# Fitting a minibinder to a flavodoxin

A surface that mixes greasy side chains, charged groups and exposed backbone poses a chemical problem: a binder must cover the nonpolar patches without stranding polar atoms that would otherwise bond to water. This site on a flavodoxin from Ramlibacter is such a surface, built from helices, strands and a long C-terminal loop.

Target sequence: MDSVLVVVYSMTGTSRLLAERLCSQQGWPMGLLTDRHPRRGPGGMLRCVLDSLLQRCPAVRYDGPPPEDFHTVILIAPIWVYRLAAPMRSFIAEHRDGLHRAAVMVTMGSGGALNAFQEVERRLHRAPVLTCAFKAADVLAGHSDALALDFAATLRGTPSGPWGPLRSEALHAAGH

Starting minibinder: MPTIEAFLVKAADEKEAKQIIYDFLREKGLDKLSFMYSNLGDNKYRVLFASGDIDNFLAVPPDQ

The two are predicted to dock like this:
């Protein structure tokens, strides 16, 4: 039995929306990671920038089932200044020994997903089993469902077949 | 209208695959789109995009 937990940090709600849709669709439990000290206004934004630049691990609260009880944990968080949002960094540092298999979803405004995926691998001391990046605008517009469905199918070991006969045939390997 | 575009990448191991995939994603700013990549086994990797208009993003500018 392959149990799955979703752990989400969200400051503005975009990552939370993605996580809620995923958990509702898949029937997975969700844990909420929040800041112990709220990030409000320009000062809160400055803290986000500084935490990323200095790679800080701020104080957090976690409300959810113990991650060590699950076969797979999906970490969902935004990207701040090309790095994983600092509260998720804190979660990984605290729970690393109990994160048996980790998968990652990030939400981003302008990129940084690849750097965030490498950061998770460094901090876990092993590669995530699956990684996915979402443009924040796609999540908010409701255009994220196809990738999220494929992510869930892949995680279950039932890789999606052709992505749609028309779309699969229209795509080619990068011009090699 | 959500579309998924898929690309196949052949690589000997995950380190090589990441290098190829990272370079591919950065070529035309594709790392700024919603994307996923996964290991298919047998030295094959898949890169997926959830873009409704990725053809325009991949195309040479139309007046070029």
């Amino acid at each position: 039995m392959d149990s799955v937990l979703v752990v989400v940090y969200s400051m503005t709600g975009t990552s939370r929306l993605l996580a809620e849709r995923l958990c509702s669709q898949q029937g997975w439990p969700m844990g909420l990671l929040t800041d112990r000290h709220p990030r409000r206004g320009p000062g809160g934004m400055l803290r986000c920038v500084l935490d990323s630049l200095l790679q800080r691990c701020p104080a957090v609260r976690y409300d959810g089932p113990p991650p060590e009880d699950f076969h797979t944990v999906i970490l969902i968080a935004p990207i701040w200044v090309y790095r994983l949002a600092a509260p998720m960094r804190s979660f990984i540092a605290e729970h690393r020994d109990g994160l048996h298999r980790a998968a990652v979803m990030v939400t981003m405004g302008s990129g940084g997903a690849l750097n965030a995926f490498q950061e998770v691998e460094r901090r876990l001391h092993r590669a995530p089993v699956l990684t996915c990046a979402f443009k924040a605008a796609d999540v908010l517009a409701g255009h994220s469902d196809a990738l999220a469905l494929d992510f869930a199918a892949t995680l279950r070991g039932t890789p999606s077949g052709p992505w749609g006969p028309l779309r699969s045939e229209a795509l080619h390997a990068a011009g090699h | 209208m959500p579309t998924i575009e898929a690309f196949l990448v052949k690589a000997a191991d995950e380190k090589e695959a990441k290098q190829i995939i990272y370079d591919f994603l950065r070529e035309k700013g594709l790392d700024k789109l919603s994307f996923m990549y996964s290991n298919l086994g047998d030295n094959k990797y898949r890169v997926l995009f959830a873009s409704g208009d990725i053809d325009n993003f991949l195309a040479v500018p139309p007046d070029q």

All structures here are computed, and every verdict on binding comes from a prediction about the interface, not from an experiment.

The binder has 64 residues, and every residue named below with a higher number belongs to the target. In the starting model, the binder's helix 1 lies against the target's L114 and Q118, its strand 2 pairs with the target backbone at A133, and its strand 3 faces L147 and D150. Each variant is compared with the parent sequence, meaning the best design up to that point.

## Strand 3 and its neighbors

What does R46F do on the binder's strand 3?

Prediction: The edit is computed to be strongly unfavorable. R46 forms a salt bridge with the target's D150 and rests against W163, whereas the variant has no reliable bound arrangement. Phenylalanine offers neither charge nor hydrogen-bond donors, which probably explains the loss.

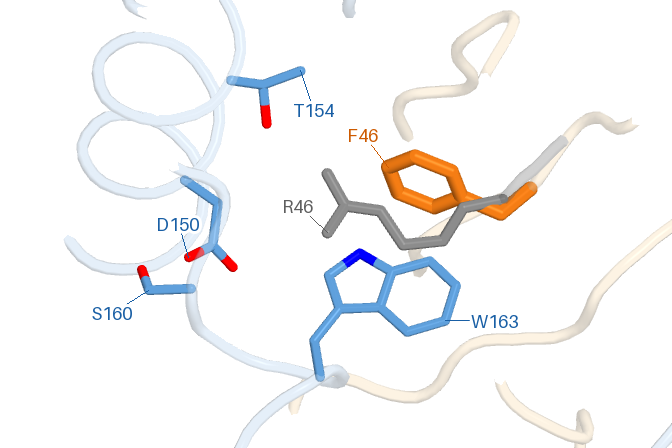
R46F near D150, T154, S160 and W163, with the old side chain in gray, the new one in orange and the target's residues in blue. Here and below, any dashes link polar atoms that lie close in one sampled model; the description keeps to bonds found in a majority of the models.

What happens when R46F is combined with R26I in helix 1?

Prediction: The predicted effect is large and negative. R26 lies against the target's L114, a contact that isoleucine might plausibly make, but again the binder cannot be placed with confidence. Since R46F does this alone, the variant says little about R26I.

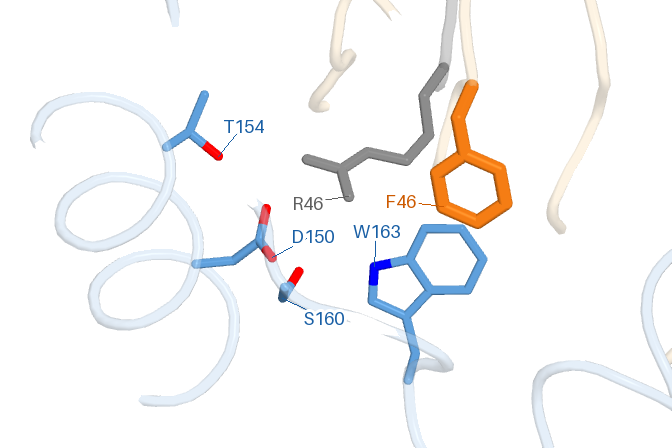
R46F near D150, T154, S160 and W163, with the variant laid onto the earlier design's pose.

How do L8K in strand 1 and K44R in strand 3 fare together?

Prediction: The pair is computed to be favorable. Neither position holds a lasting contact with the target, before or after. Elsewhere, Y37 gains a backbone hydrogen bond with T131, extending the strand pairing, while I4 leaves A146 and S34 leaves F134. The benefit may be indirect and cannot be assigned to either edit. Both enter the parent sequence.

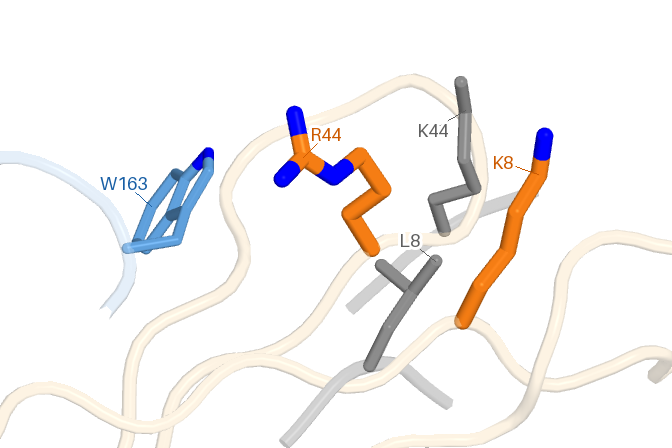
L8K and K44R with the target's W163, the old binder laid onto the new pose.

## Across the sheet and the helix face

What follows from S38V in strand 2?

Prediction: The predicted effect is negative. Serine only grazes the target's L130 and T154, while valine sits against T154 and L166. The binder moves, restoring the S34 contact with F134 but separating I20 from A173. Added nonpolar contact may not be worth the repositioning that comes with it.

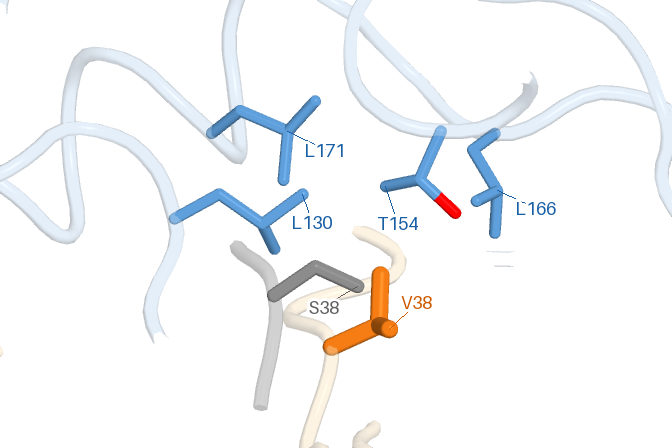
S38V among the target's L130, T154, L166 and L171.

How does R46Y compare with the parent sequence?

Prediction: This edit is computed to be highly unfavorable. Tyrosine keeps neither the salt bridge to D150 nor the contact with W163, and the binder shifts. A ring with a hydroxyl seems no better a substitute than phenylalanine for arginine's long, positively charged side chain.

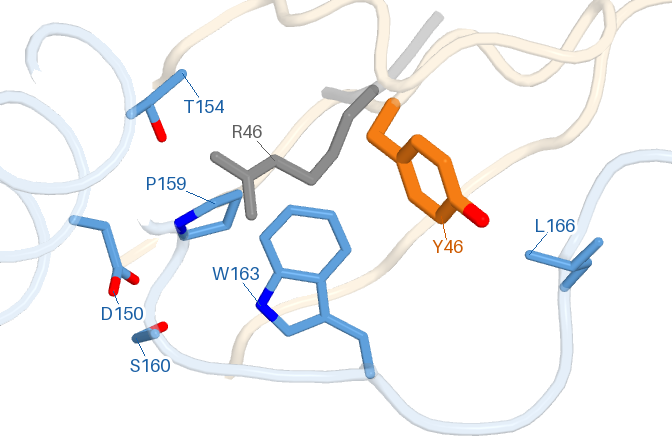
R46Y near the target's D150, T154, S160 and W163.

What about D31Y, in the loop after helix 1, with L58M in strand 4?

Prediction: Together they have a large negative predicted effect. Y31 keeps the aspartate's contact with L114 and also reaches G111, while M58 brushes R167 where leucine had no regular partner. These contacts do not explain the drop, and either edit could be responsible.

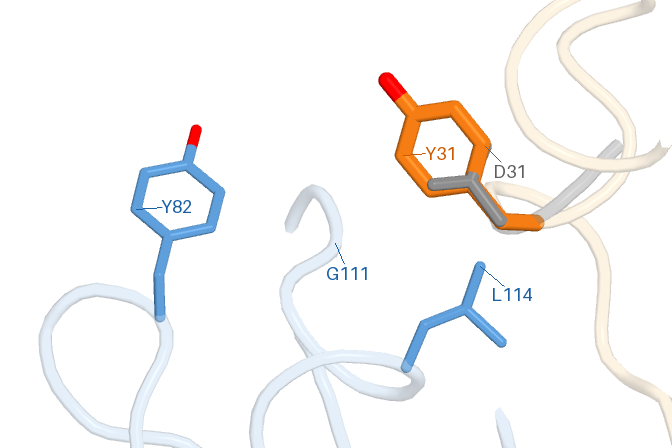
D31Y beside the target's Y82, G111 and L114.

What comes of Y22F in helix 1 with F57L in strand 4?

Prediction: The combination is computed to be unfavorable. F22 covers L114 and Q118 as tyrosine does, position 57 stays clear of the target, and E5 even gains a salt bridge with R167. The missing hydroxyl or altered packing within the binder might matter, but the contacts give no clear cause.

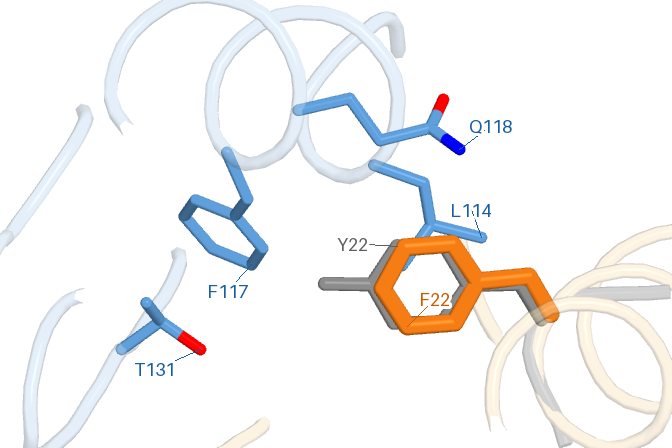
Y22F with the target's L114, F117, Q118 and T131.

What does A50W do in the loop after strand 3?

Prediction: Its predicted effect is negative. Alanine sits at the fringe of D138, H143 and L147. Tryptophan presses against H143 and A146, while I20 loses A173 elsewhere. The large ring finds surface to cover, but perhaps at the expense of the overall fit.

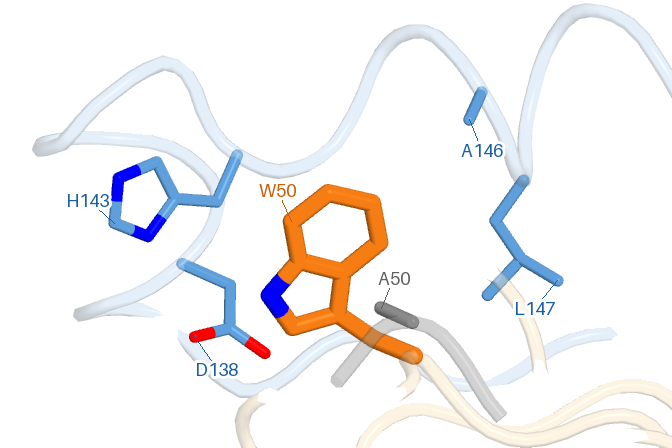
A50W near the target's D138, H143, A146 and L147.

What is the result of L48R on strand 3?

Prediction: The edit is computed to be favorable. Leucine lies against L147 and D150. Arginine preserves those contacts and adds a salt bridge with D150 and a hydrogen bond to S160. It probably suits this spot because its hydrocarbon stem can meet the target's leucine while its charged tip meets the aspartate.

The binder also resettles: R26 bonds to N115, S34 returns to F134 and N56 reaches W163, while I20 leaves A173 and R46 leaves W163. L48R joins the parent sequence.

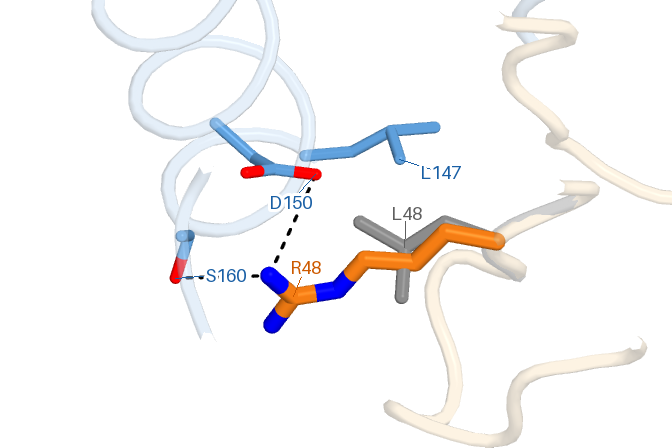
L48R with the target's L147, D150 and S160.

## Helix 1, strand 3 and the binder's loops

How does the binder respond to Y22V with R44D?

Prediction: The predicted effect is strongly negative. The shorter V22 reaches L114 but not Q118, and D44 gives up the contact that R44 now makes with W163. The binder moves, and Q19 and R26 lose their hydrogen bonds to Q118, although I4 finds new contacts around L147. Both edits remove reach, so either may contribute.

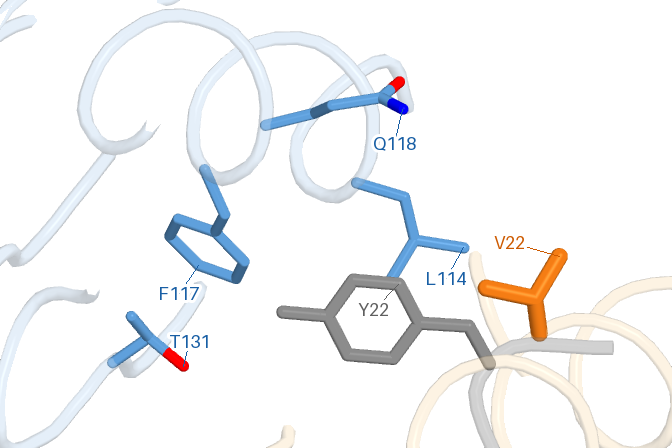
Y22V near the target's L114, F117, Q118 and T131.

What if R26S and R48I are made together?

Prediction: They are computed to be very unfavorable. R26 lies along L114 and bonds to N115 and Q118, whereas serine hardly reaches L114. I48 still meets L147 and D150 but cannot form the salt bridge or the bond to S160. As the binder shifts, L25 and N56 also lose contacts. The lost polar interactions are a likely cause, though the two edits cannot be separated.

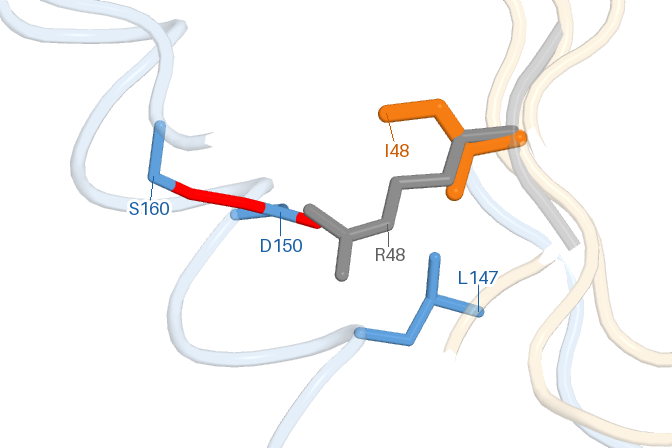
R48I with the target's L147, D150 and S160.

What does L33Y, in the loop before strand 2, do together with R46F?

Prediction: The predicted effect is negative, by a wide margin. Position 33 only skims M108, A133 and K135 with either side chain. R46 now donates hydrogen bonds to the target backbone at S160 and P162, which phenylalanine cannot do, and F46 merely grazes W163. The binder's displacement also brings D53 near the like-charged D138. R46F is the likelier cause, given its earlier result, but L33Y is not tested alone.

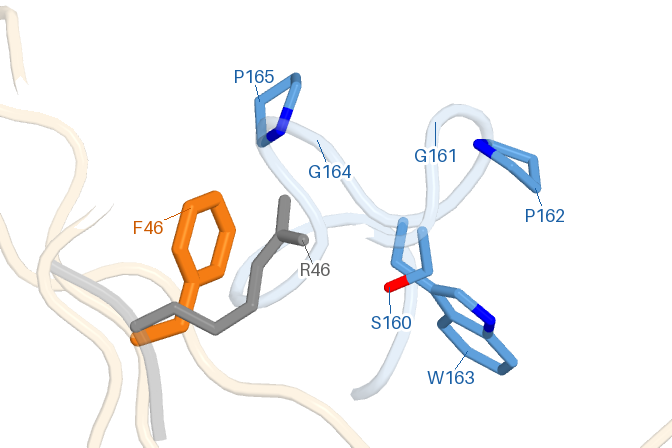
R46F beside the target's loop from S160 to P165.

What is the effect of A11D, in the loop after strand 1?

Prediction: The edit is computed to be unfavorable. Neither alanine nor aspartate engages the target, yet the binder moves. A6, L40 and R44 all lose W163, while A50 gains L147. The effect appears indirect, and local contacts do not show why it arises.

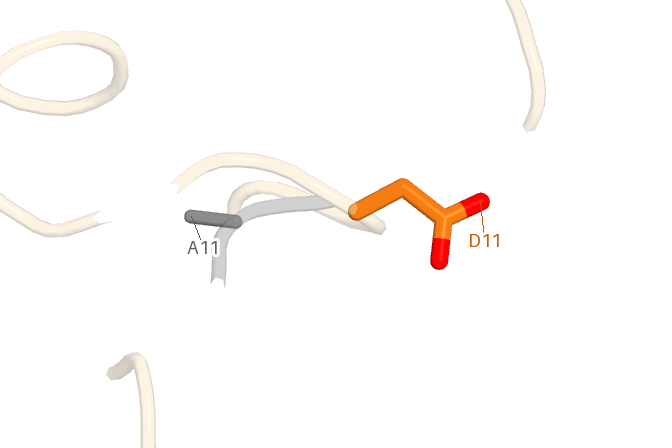
A11D, with no target residue close enough to be drawn.

How do L40I in strand 2 and R44K in strand 3 fare?

Prediction: The predicted effect is essentially neutral. Both positions touch W163 before and after, and new contacts from R46 to G161 and from L58 to W163 bring no clear gain. These similar side chains seem able to do the same job. The parent sequence keeps L40 and R44.

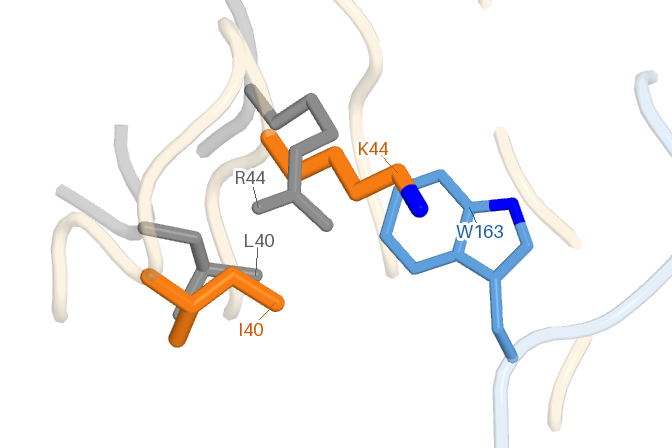
L40I and R44K beside the target's W163.

What happens with S34Y, just before strand 2?

Prediction: This change is computed to be severely unfavorable. Serine nestles against F134 and hydrogen-bonds to D138 and the backbone of K135. With tyrosine, no dependable complex emerges. Both residues carry a hydroxyl, but tyrosine's sits beyond a bulky ring that probably cannot fit this close to the target backbone.

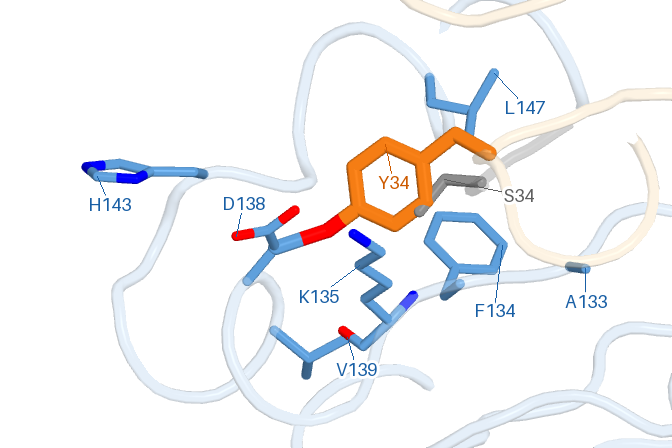
S34Y near the target's F134, K135, D138 and H143.

## Around the target's C-terminal loop

What do F7Y in strand 1 and P62K near the binder's C-terminus do?

Prediction: Their predicted effect is positive. F7 has no persistent partner, whereas Y7 lies against R167 and L171. Position 62 stays away from the target in both designs. K8 also gains A170, and R46 bonds to the backbone of G161. Tyrosine's ring and polar tip may suit this partly exposed spot, but a contribution from P62K cannot be excluded. Both edits are carried into the parent sequence.

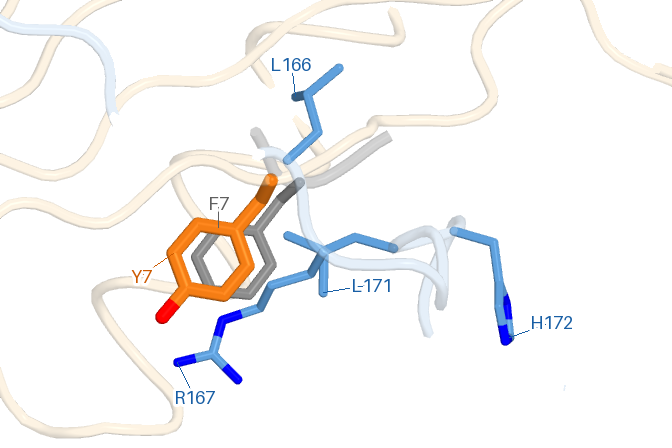
F7Y with the target's L166, R167, L171 and H172.

What results from L25I in helix 1 with R46E?

Prediction: The pair is computed to be strongly unfavorable. I25 retains leucine's contact with L114, but E46 loses the hydrogen bonds to the backbone of G161 and P162. The binder shifts, and A6, Y7 and K8 lose contacts with R167 and A170. Glutamate cannot donate to backbone carbonyls and may be repelled by D150, making it the more plausible cause, though L25I is not isolated.

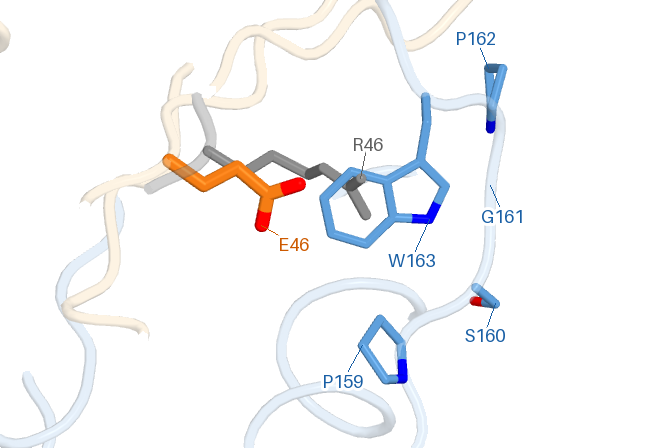
R46E beside the target's loop from P159 to W163.

How does S38R perform with N56G in strand 4?

Prediction: The predicted effect is negative. R38 reaches further than serine and bonds to T154 and S160. Glycine, however, surrenders the hydrogen bonds from N56 to the backbone of P162 and W163, and most of its contact with W163. Strand 1 loses R167 while gaining H172. The new bonds may not make up for a looser hold on the loop, but neither edit can be singled out.

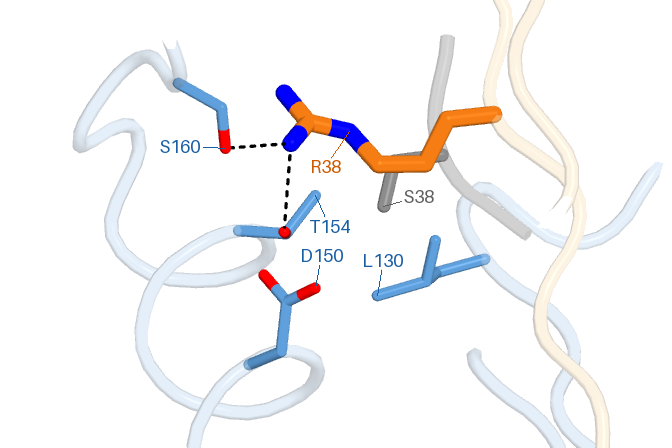
S38R near the target's L130, D150, T154 and S160.

What does N56K do on its own?

Prediction: It is computed to be unfavorable. Lysine still touches W163 but loses asparagine's hydrogen bonds to the backbone. R46 regains a salt bridge with D150, while strand 1 loses contacts with R167 and A170. As with glycine, the missing feature seems to be a short amide that can both donate and accept hydrogen bonds.

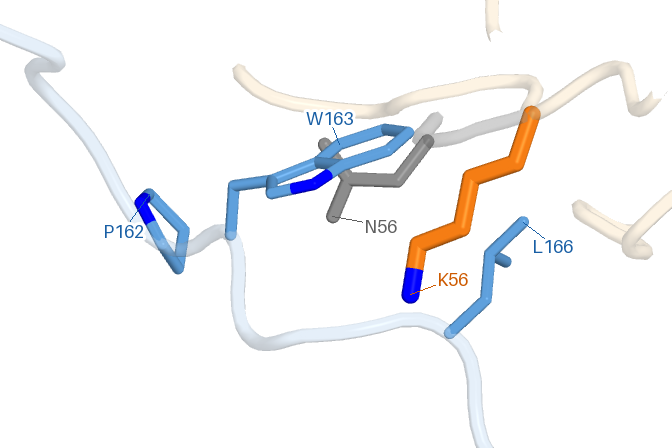
N56K with the target's P162, W163 and L166.

## The whole interface

The best design overall carries F7Y, L8K, K44R, L48R and P62K. Its predicted binding is far better than that of the starting design, and its interface is modelled with confidence.

Final sequence: MPTIEAYKVKAADEKEAKQIIYDFLREKGLDKLSFMYSNLGDNRYRVRFASGDIDNFLAVPKDQ

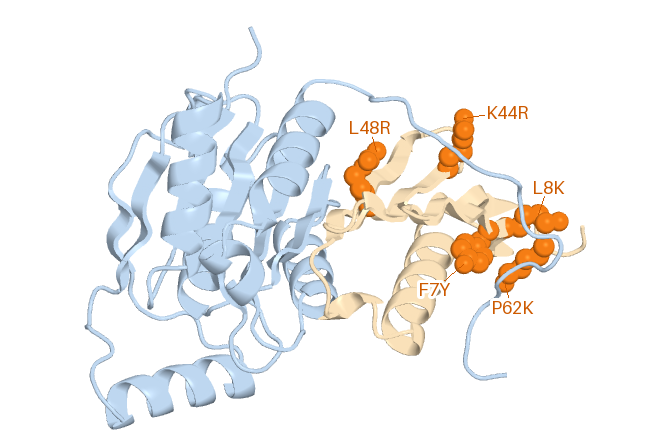
The final complex, with the target in pale blue, the binder in pale orange and the side chains that differ from the start as orange spheres.

The predictions favor a binder that pairs strand 2 with the target backbone at T131 and A133. Nonpolar F35 and M36 cover the neighboring hydrophobic surface, though neither is varied here. Beside them, position 34 appears to need a small hydrogen-bonding side chain. On helix 1, Y22, L25 and R26 cover L114, with Q19 and R26 bonding to the target's nearby amides.

On strand 3, the predictions favor arginine at both 46 and 48: R48 spans L147 and pairs with D150, while R46 bonds to the loop backbone at G161 and P162. That loop also appears to favor the amide of N56, and W163 accepts conservative alternatives at 40 and 44. Strand 1, including Y7 and K8, runs along the target's tail from L166 to L171.

The computed results argue against aromatic or acidic residues at 46, bulky rings at 34 or 50, valine at 38 and aspartate at 11. Extra contact alone is a poor guide, and the predictions favor preserving the polar bonds that hold the binder in position.